User: The target is a HEAT repeat domain-containing protein from Rikenellaceae.

Target sequence: MGTVKDTIHTTELDTAYLRGRQLLEKRKYAQALYVLHDYRDRNTAIALLSLGQDREALRILEALPATATSEYLRAIACSRLGRKAEGRRHFLEACRRDERMEYRAALDPEIDELLKN

Starting nanobody, numbered sequentially: QVQLQESGGGLVQAGGSLRLSCAASGTDLIYSPSGWYRQAPGKERELVAGISIMRRTYYADSVKGRFTISRDNAKNTVYLQMNSLKPEDTAVYYCAVARGARWLSESDYDYWGQGTQVTVSS

All structures and outcomes here are computed predictions, with no experimental measurement behind them.

What does Y31->A/R56->S/R99->G do to the nanobody?

Expert: Predicted affinity falls sharply. In the starting design, our template, Y31 in CDR1 rests against target R88 and L92, while R56 in CDR2 forms a salt bridge with target E102 and a hydrogen bond to target Y103. R99 in CDR3 only grazes target L115 and K116. The variant has no reliable pose, plausibly because two substantial contact side chains are cut short.

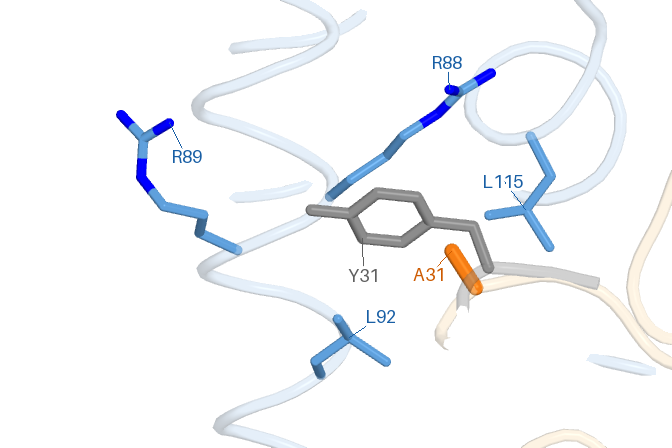
Y31->A is shown with the old side chain gray, the new one orange, and target R88, R89, L92 and L115 blue. Dashes in these pictures mark polar contacts in a single prediction; the text counts only contacts that most of the models share.

User: What about I30->P/I53->F?

Expert: The calculation strongly disfavors it. The template's I30 lies against target L92, and I53 makes a backbone hydrogen bond to target E102. No dependable pose emerges for the variant. Proline may distort CDR1, or phenylalanine may crowd the CDR2 contact.

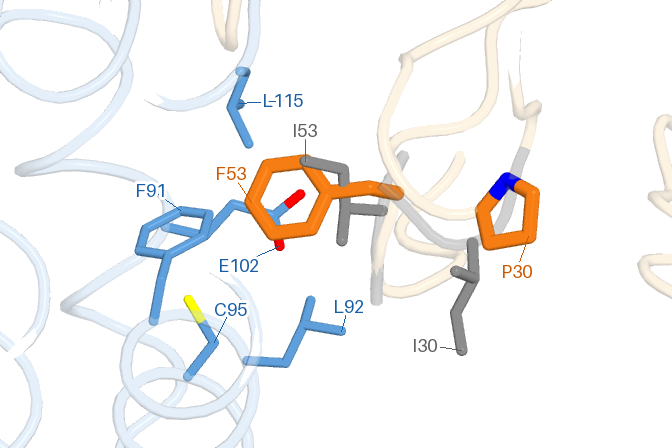
I30->P and I53->F are shown with target F91, L92 and E102.

User: How does R56->L/R102->K fare?

Expert: It brings a large predicted loss. Leucine cannot reproduce R56's polar bonds to target E102 and Y103. In CDR3, R102 forms a salt bridge with target D112 and hydrogen-bonds to the backbone of target A106; lysine keeps the charge but has less reach and fewer hydrogen-bond donors. The variant cannot be placed reliably, and either mutation could be responsible.

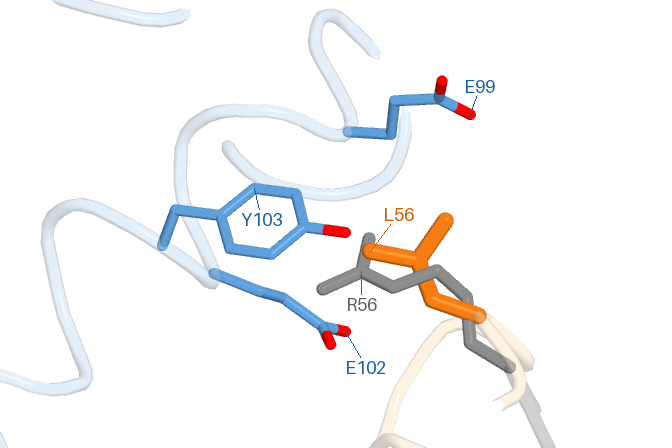
R56->L is shown with target E99, E102 and Y103.

User: And I53->L/R99->K?

Expert: Predicted affinity falls. L53 keeps the backbone bond to target E102 and adds contact with target F91, while K99, like the arginine before it, only skims the surface. These contacts do not explain the loss.

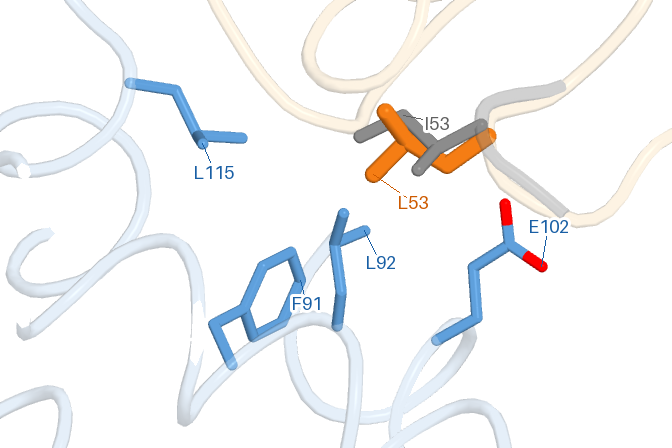
I53->L is shown with target F91, L92 and E102.

User: What happens with A101->V/S105->R?

Expert: Predicted affinity is essentially unchanged, so the template stays. A101 in CDR3 sits against target A105, and valine extends that contact to target F91 and A106 without evident benefit. Neither serine nor arginine at nanobody position 105 engages the target steadily.

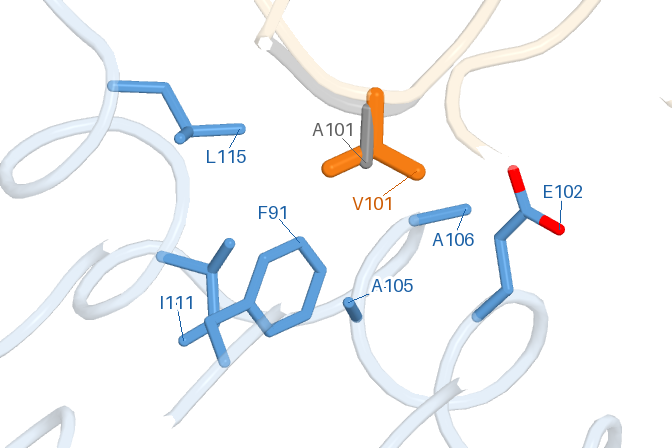
A101->V is shown with target F91, A105 and A106.

User: What does I30->T/Y31->F do?

Expert: It gives a predicted gain and becomes the template. F31 keeps tyrosine's contacts with target R88 and L92, suggesting that the ring suits their hydrocarbon portions without needing a hydroxyl. T30 touches target L92 more lightly than isoleucine does. No new contact accounts for the gain, and neither mutation can be credited alone.

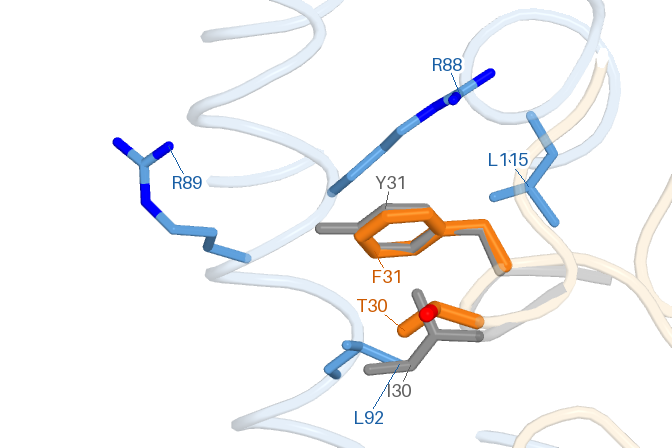
I30->T and Y31->F are shown with target R88, R89 and L92.

User: How about S52->N/R56->H?

Expert: Predicted affinity drops steeply. In the template, S52 hydrogen-bonds to target E102, and R56 engages both target E102 and Y103. The variant finds no convincing pose. Asparagine is bulkier than serine, and histidine is shorter than arginine and mostly neutral, so polarity alone may not satisfy this acidic site.

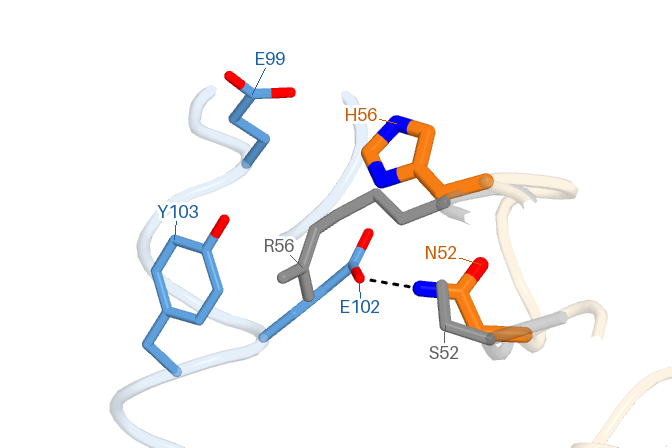
S52->N and R56->H are shown with target E99, E102 and Y103.

User: What comes of F31->I/R56->Y?

Expert: This variant is heavily disfavored by the calculation. I31 still meets target R88 but loses target L92. Y56 lies against target E99 and hydrogen-bonds to it, giving up arginine's bonds to target E102 and Y103. The nanobody's T27 also loses its hydrogen bond to target N117. The new partner apparently cannot make up for those lost.

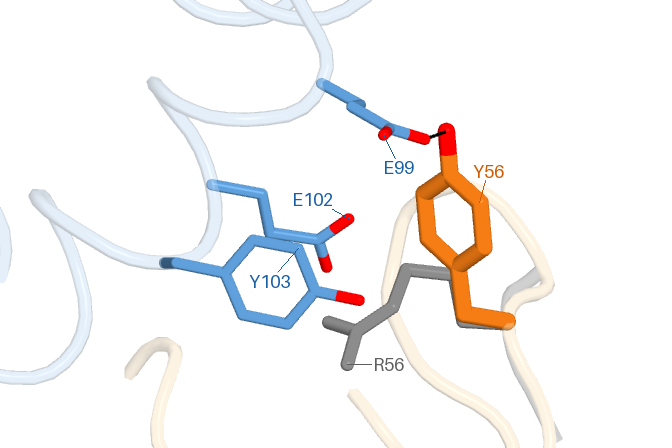
R56->Y is shown with target E99, E102 and Y103.

User: And T30->A/F31->H/R56->F?

Expert: The predicted loss is large, and the pose is uncertain. T30 has only a faint contact with target L92 to give up. Likelier causes are the more polar histidine where F31 meets target R88 and L92, and a phenylalanine that cannot supply R56's salt bridge or hydrogen bond.

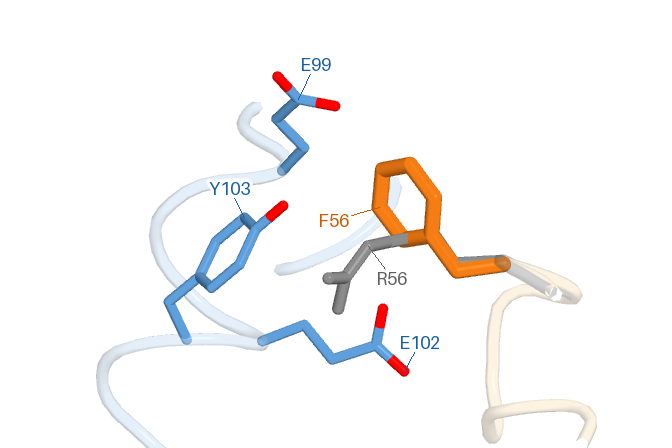
R56->F is overlaid on the template's pose with target E99, E102 and Y103.

User: What is the result of I53->V/R99->G/G100->K?

Expert: Predicted affinity rises, and all three mutations are carried into the template. V53 preserves the backbone bond to target E102 with a smaller branched side chain. G99 brushes target L115 and K116, as arginine does, and now also target N117. K100, like glycine, only grazes target D112 and L115. Moving a positive charge toward target D112 might help, but no salt bridge appears there and the cause remains open.

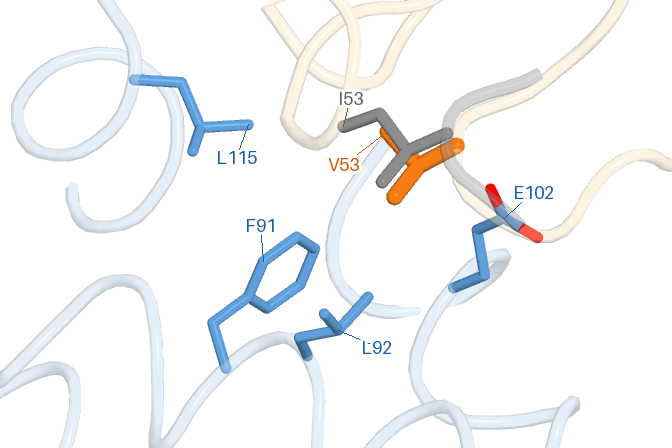
I53->V is shown with target F91, L92 and E102.

User: How does S52->T/R102->S compare?

Expert: It is disfavored by the calculation. T52 retains the hydrogen bond to target E102. S102 still touches target A106 but loses the bond to its backbone and the salt bridge with target D112. The nanobody's K100 settles against target D112, apparently without compensating. The missing arginine bonds are the likeliest cause, though threonine may contribute.

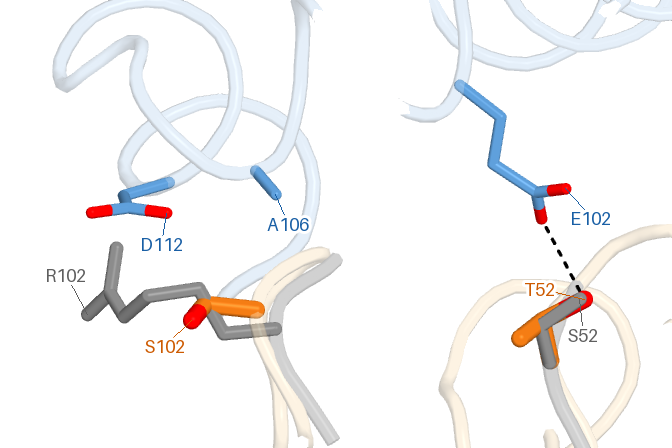
S52->T and R102->S are shown with target E102, A106 and D112.

User: What about F31->W/S52->N/R102->M?

Expert: Predicted affinity falls a long way, with no trustworthy pose to inspect. Methionine lacks the charge and donors that R102 offers target D112 and A106. Asparagine may upset the bond from position 52 to target E102, and tryptophan may be too large beside target R88 and L92. Their effects cannot be separated.

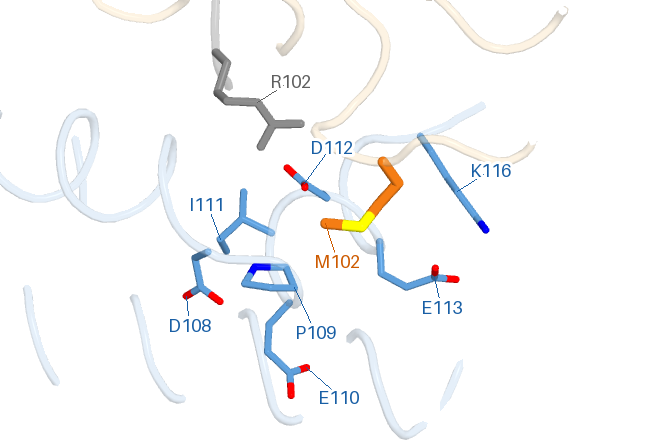
R102->M is overlaid on the template's pose with target D108, E110, I111 and D112.

User: And V53->E/R102->S?

Expert: There is a large predicted loss, and the binding mode is unresolved. Serine again removes the charge that pairs with target D112, but S52->T/R102->S keeps a pose and suffers less. That points toward E53, which would put a negative charge near the target's hydrophobic F91 and acidic E102, valine's hydrogen-bond partner.

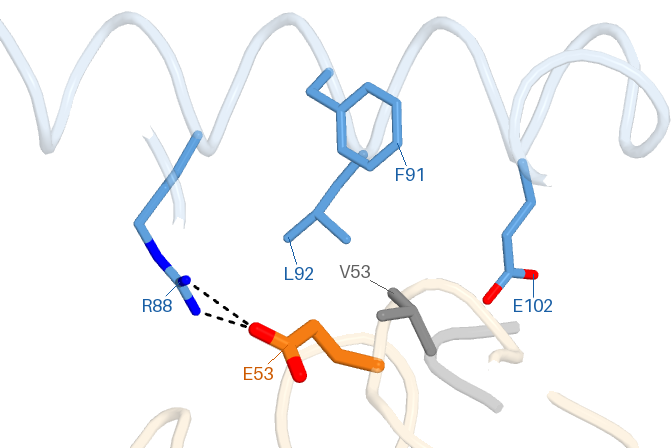
V53->E is shown with target R88, F91, L92 and E102.

User: What does V53->I/G99->R/A101->V give?

Expert: The calculation disfavors it strongly. I53 keeps the backbone bond to target E102, and R99 grazes only target N117. V101 reaches beyond target A105 to target F91, E102 and A106, and R56 gains contact with target E102. However, the nanobody's T27 and Y111 both lose hydrogen bonds to target N117. Since valine is tolerated in A101->V/S105->R, the trouble may be the combined bulk, now including K100, shifting the loops.

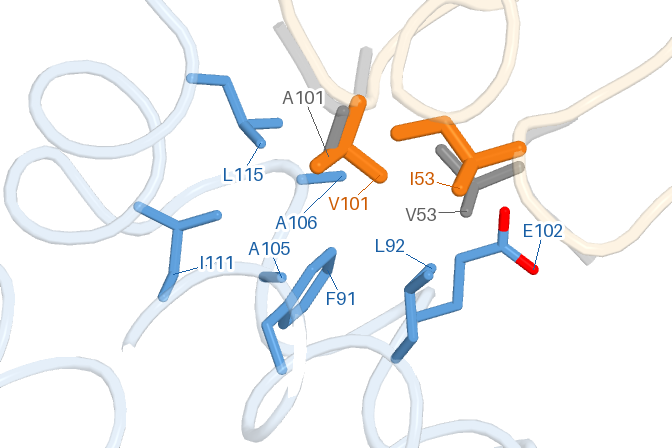
V53->I and A101->V are shown with target F91, E102, A105 and A106.

User: How does F31->D/V53->Y/R56->N turn out?

Expert: Predicted affinity plunges, and no clear pose remains. Aspartate removes the ring lying against target R88 and L92, tyrosine adds bulk where V53 bonds to target E102, and asparagine may be too short to replace R56 at target Y103. Any of these could contribute.

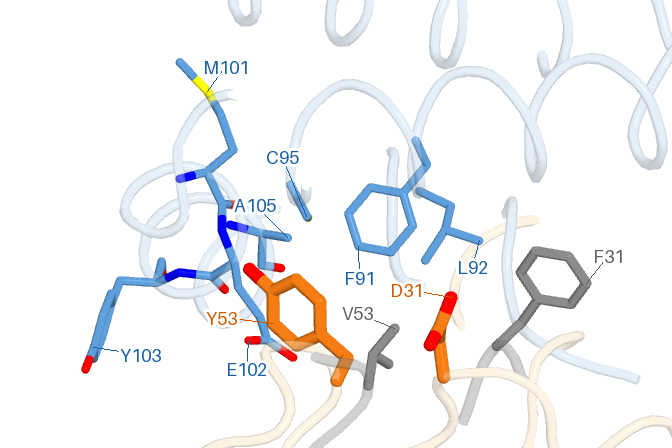
F31->D and V53->Y are overlaid on the template's pose with target F91, L92, E102 and Y103.

User: What happens with V53->L/A101->V/S105->R?

Expert: The result is a predicted loss. L53 keeps its backbone bond and adds target F91, V101 spreads from target A105 onto target F91, E102 and A106, and R105 finds no lasting partner. The latter two mutations are neutral together on the starting design, and both L53 variants lose ground. That implicates leucine, perhaps through its shape, although the templates differ.

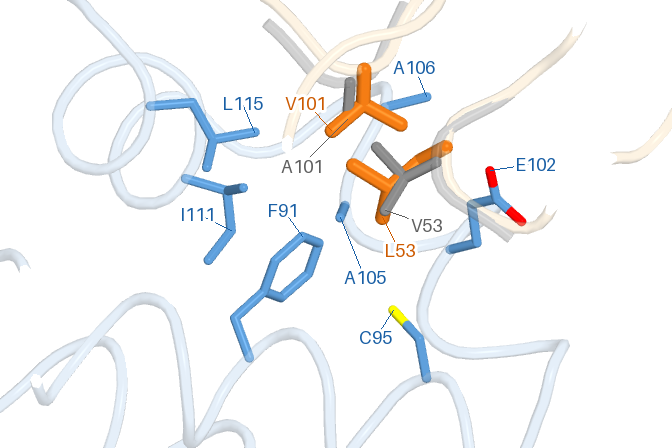
V53->L and A101->V are shown with target F91, E102, A105 and A106.

User: And T27->Q/S52->R/G99->Q?

Expert: Predicted affinity falls sharply. Q27 keeps the hydrogen bond to target N117, and Q99 stays peripheral. R52 bonds to target Y103 in place of target E102, while R56 loses its hold on target Y103, suggesting that the new arginine displaces it. The nanobody gains a backbone bond from G26 to target N117 and contact between its W103 and target Y103, seemingly too little to compensate.

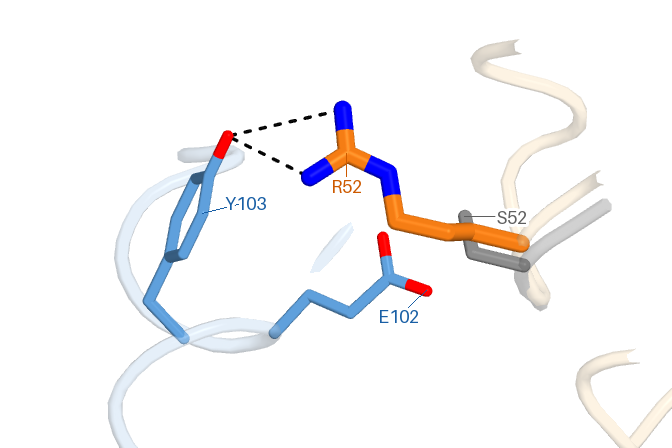
S52->R is shown with target E102 and Y103.

User: Which design is best overall, and what does this target want from a binder?

Expert: The best carries I30->T/Y31->F/I53->V/R99->G/G100->K, a predicted gain over the start with a confidently modelled interface.

Its sequence is: QVQLQESGGGLVQAGGSLRLSCAASGTDLTFSPSGWYRQAPGKERELVAGISVMRRTYYADSVKGRFTISRDNAKNTVYLQMNSLKPEDTAVYYCAVAGKARWLSESDYDYWGQGTQVTVSS

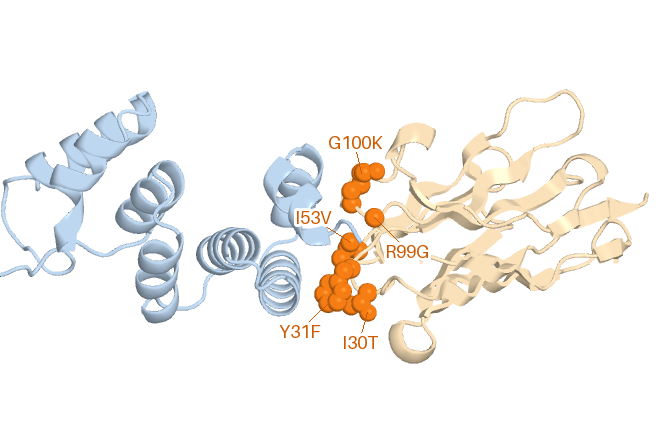
The final complex is shown with the target pale blue, the nanobody pale orange and side chains that differ from the start as orange spheres.

The predictions favor a CDR2 fitted closely around target E102: a small hydroxyl side chain at 52, a compact hydrophobic one such as valine at 53, and backbone hydrogen bonds from 53 and 54. M54, which is never varied, also lies against target C95 and R96. Arginine is favored at 56, where it holds target Y103, although its earlier salt bridge to target E102 is absent from the best design. Every variant replacing it shows a large predicted loss.

In CDR1, they favor phenylalanine at 31 against target R88 and L92. In CDR3, alanine at 101 suffices against target A105, and arginine at 102 links target D112 with the backbone of target A106. The nanobody's T27 and Y111 supply hydrogen bonds to target N117, while its lightly engaged positions 30, 99 and 100 accept some change.

The calculation argues against replacing either key arginine, putting asparagine or arginine at 52, using leucine, aromatic or acidic residues at 53, or straying from phenylalanine or tyrosine at 31. Because every variant combines mutations, these preferences are inferences. Overall, the predictions favor preserving the polar bonds to target E102, Y103, D112 and N117 over adding bulk for more contact.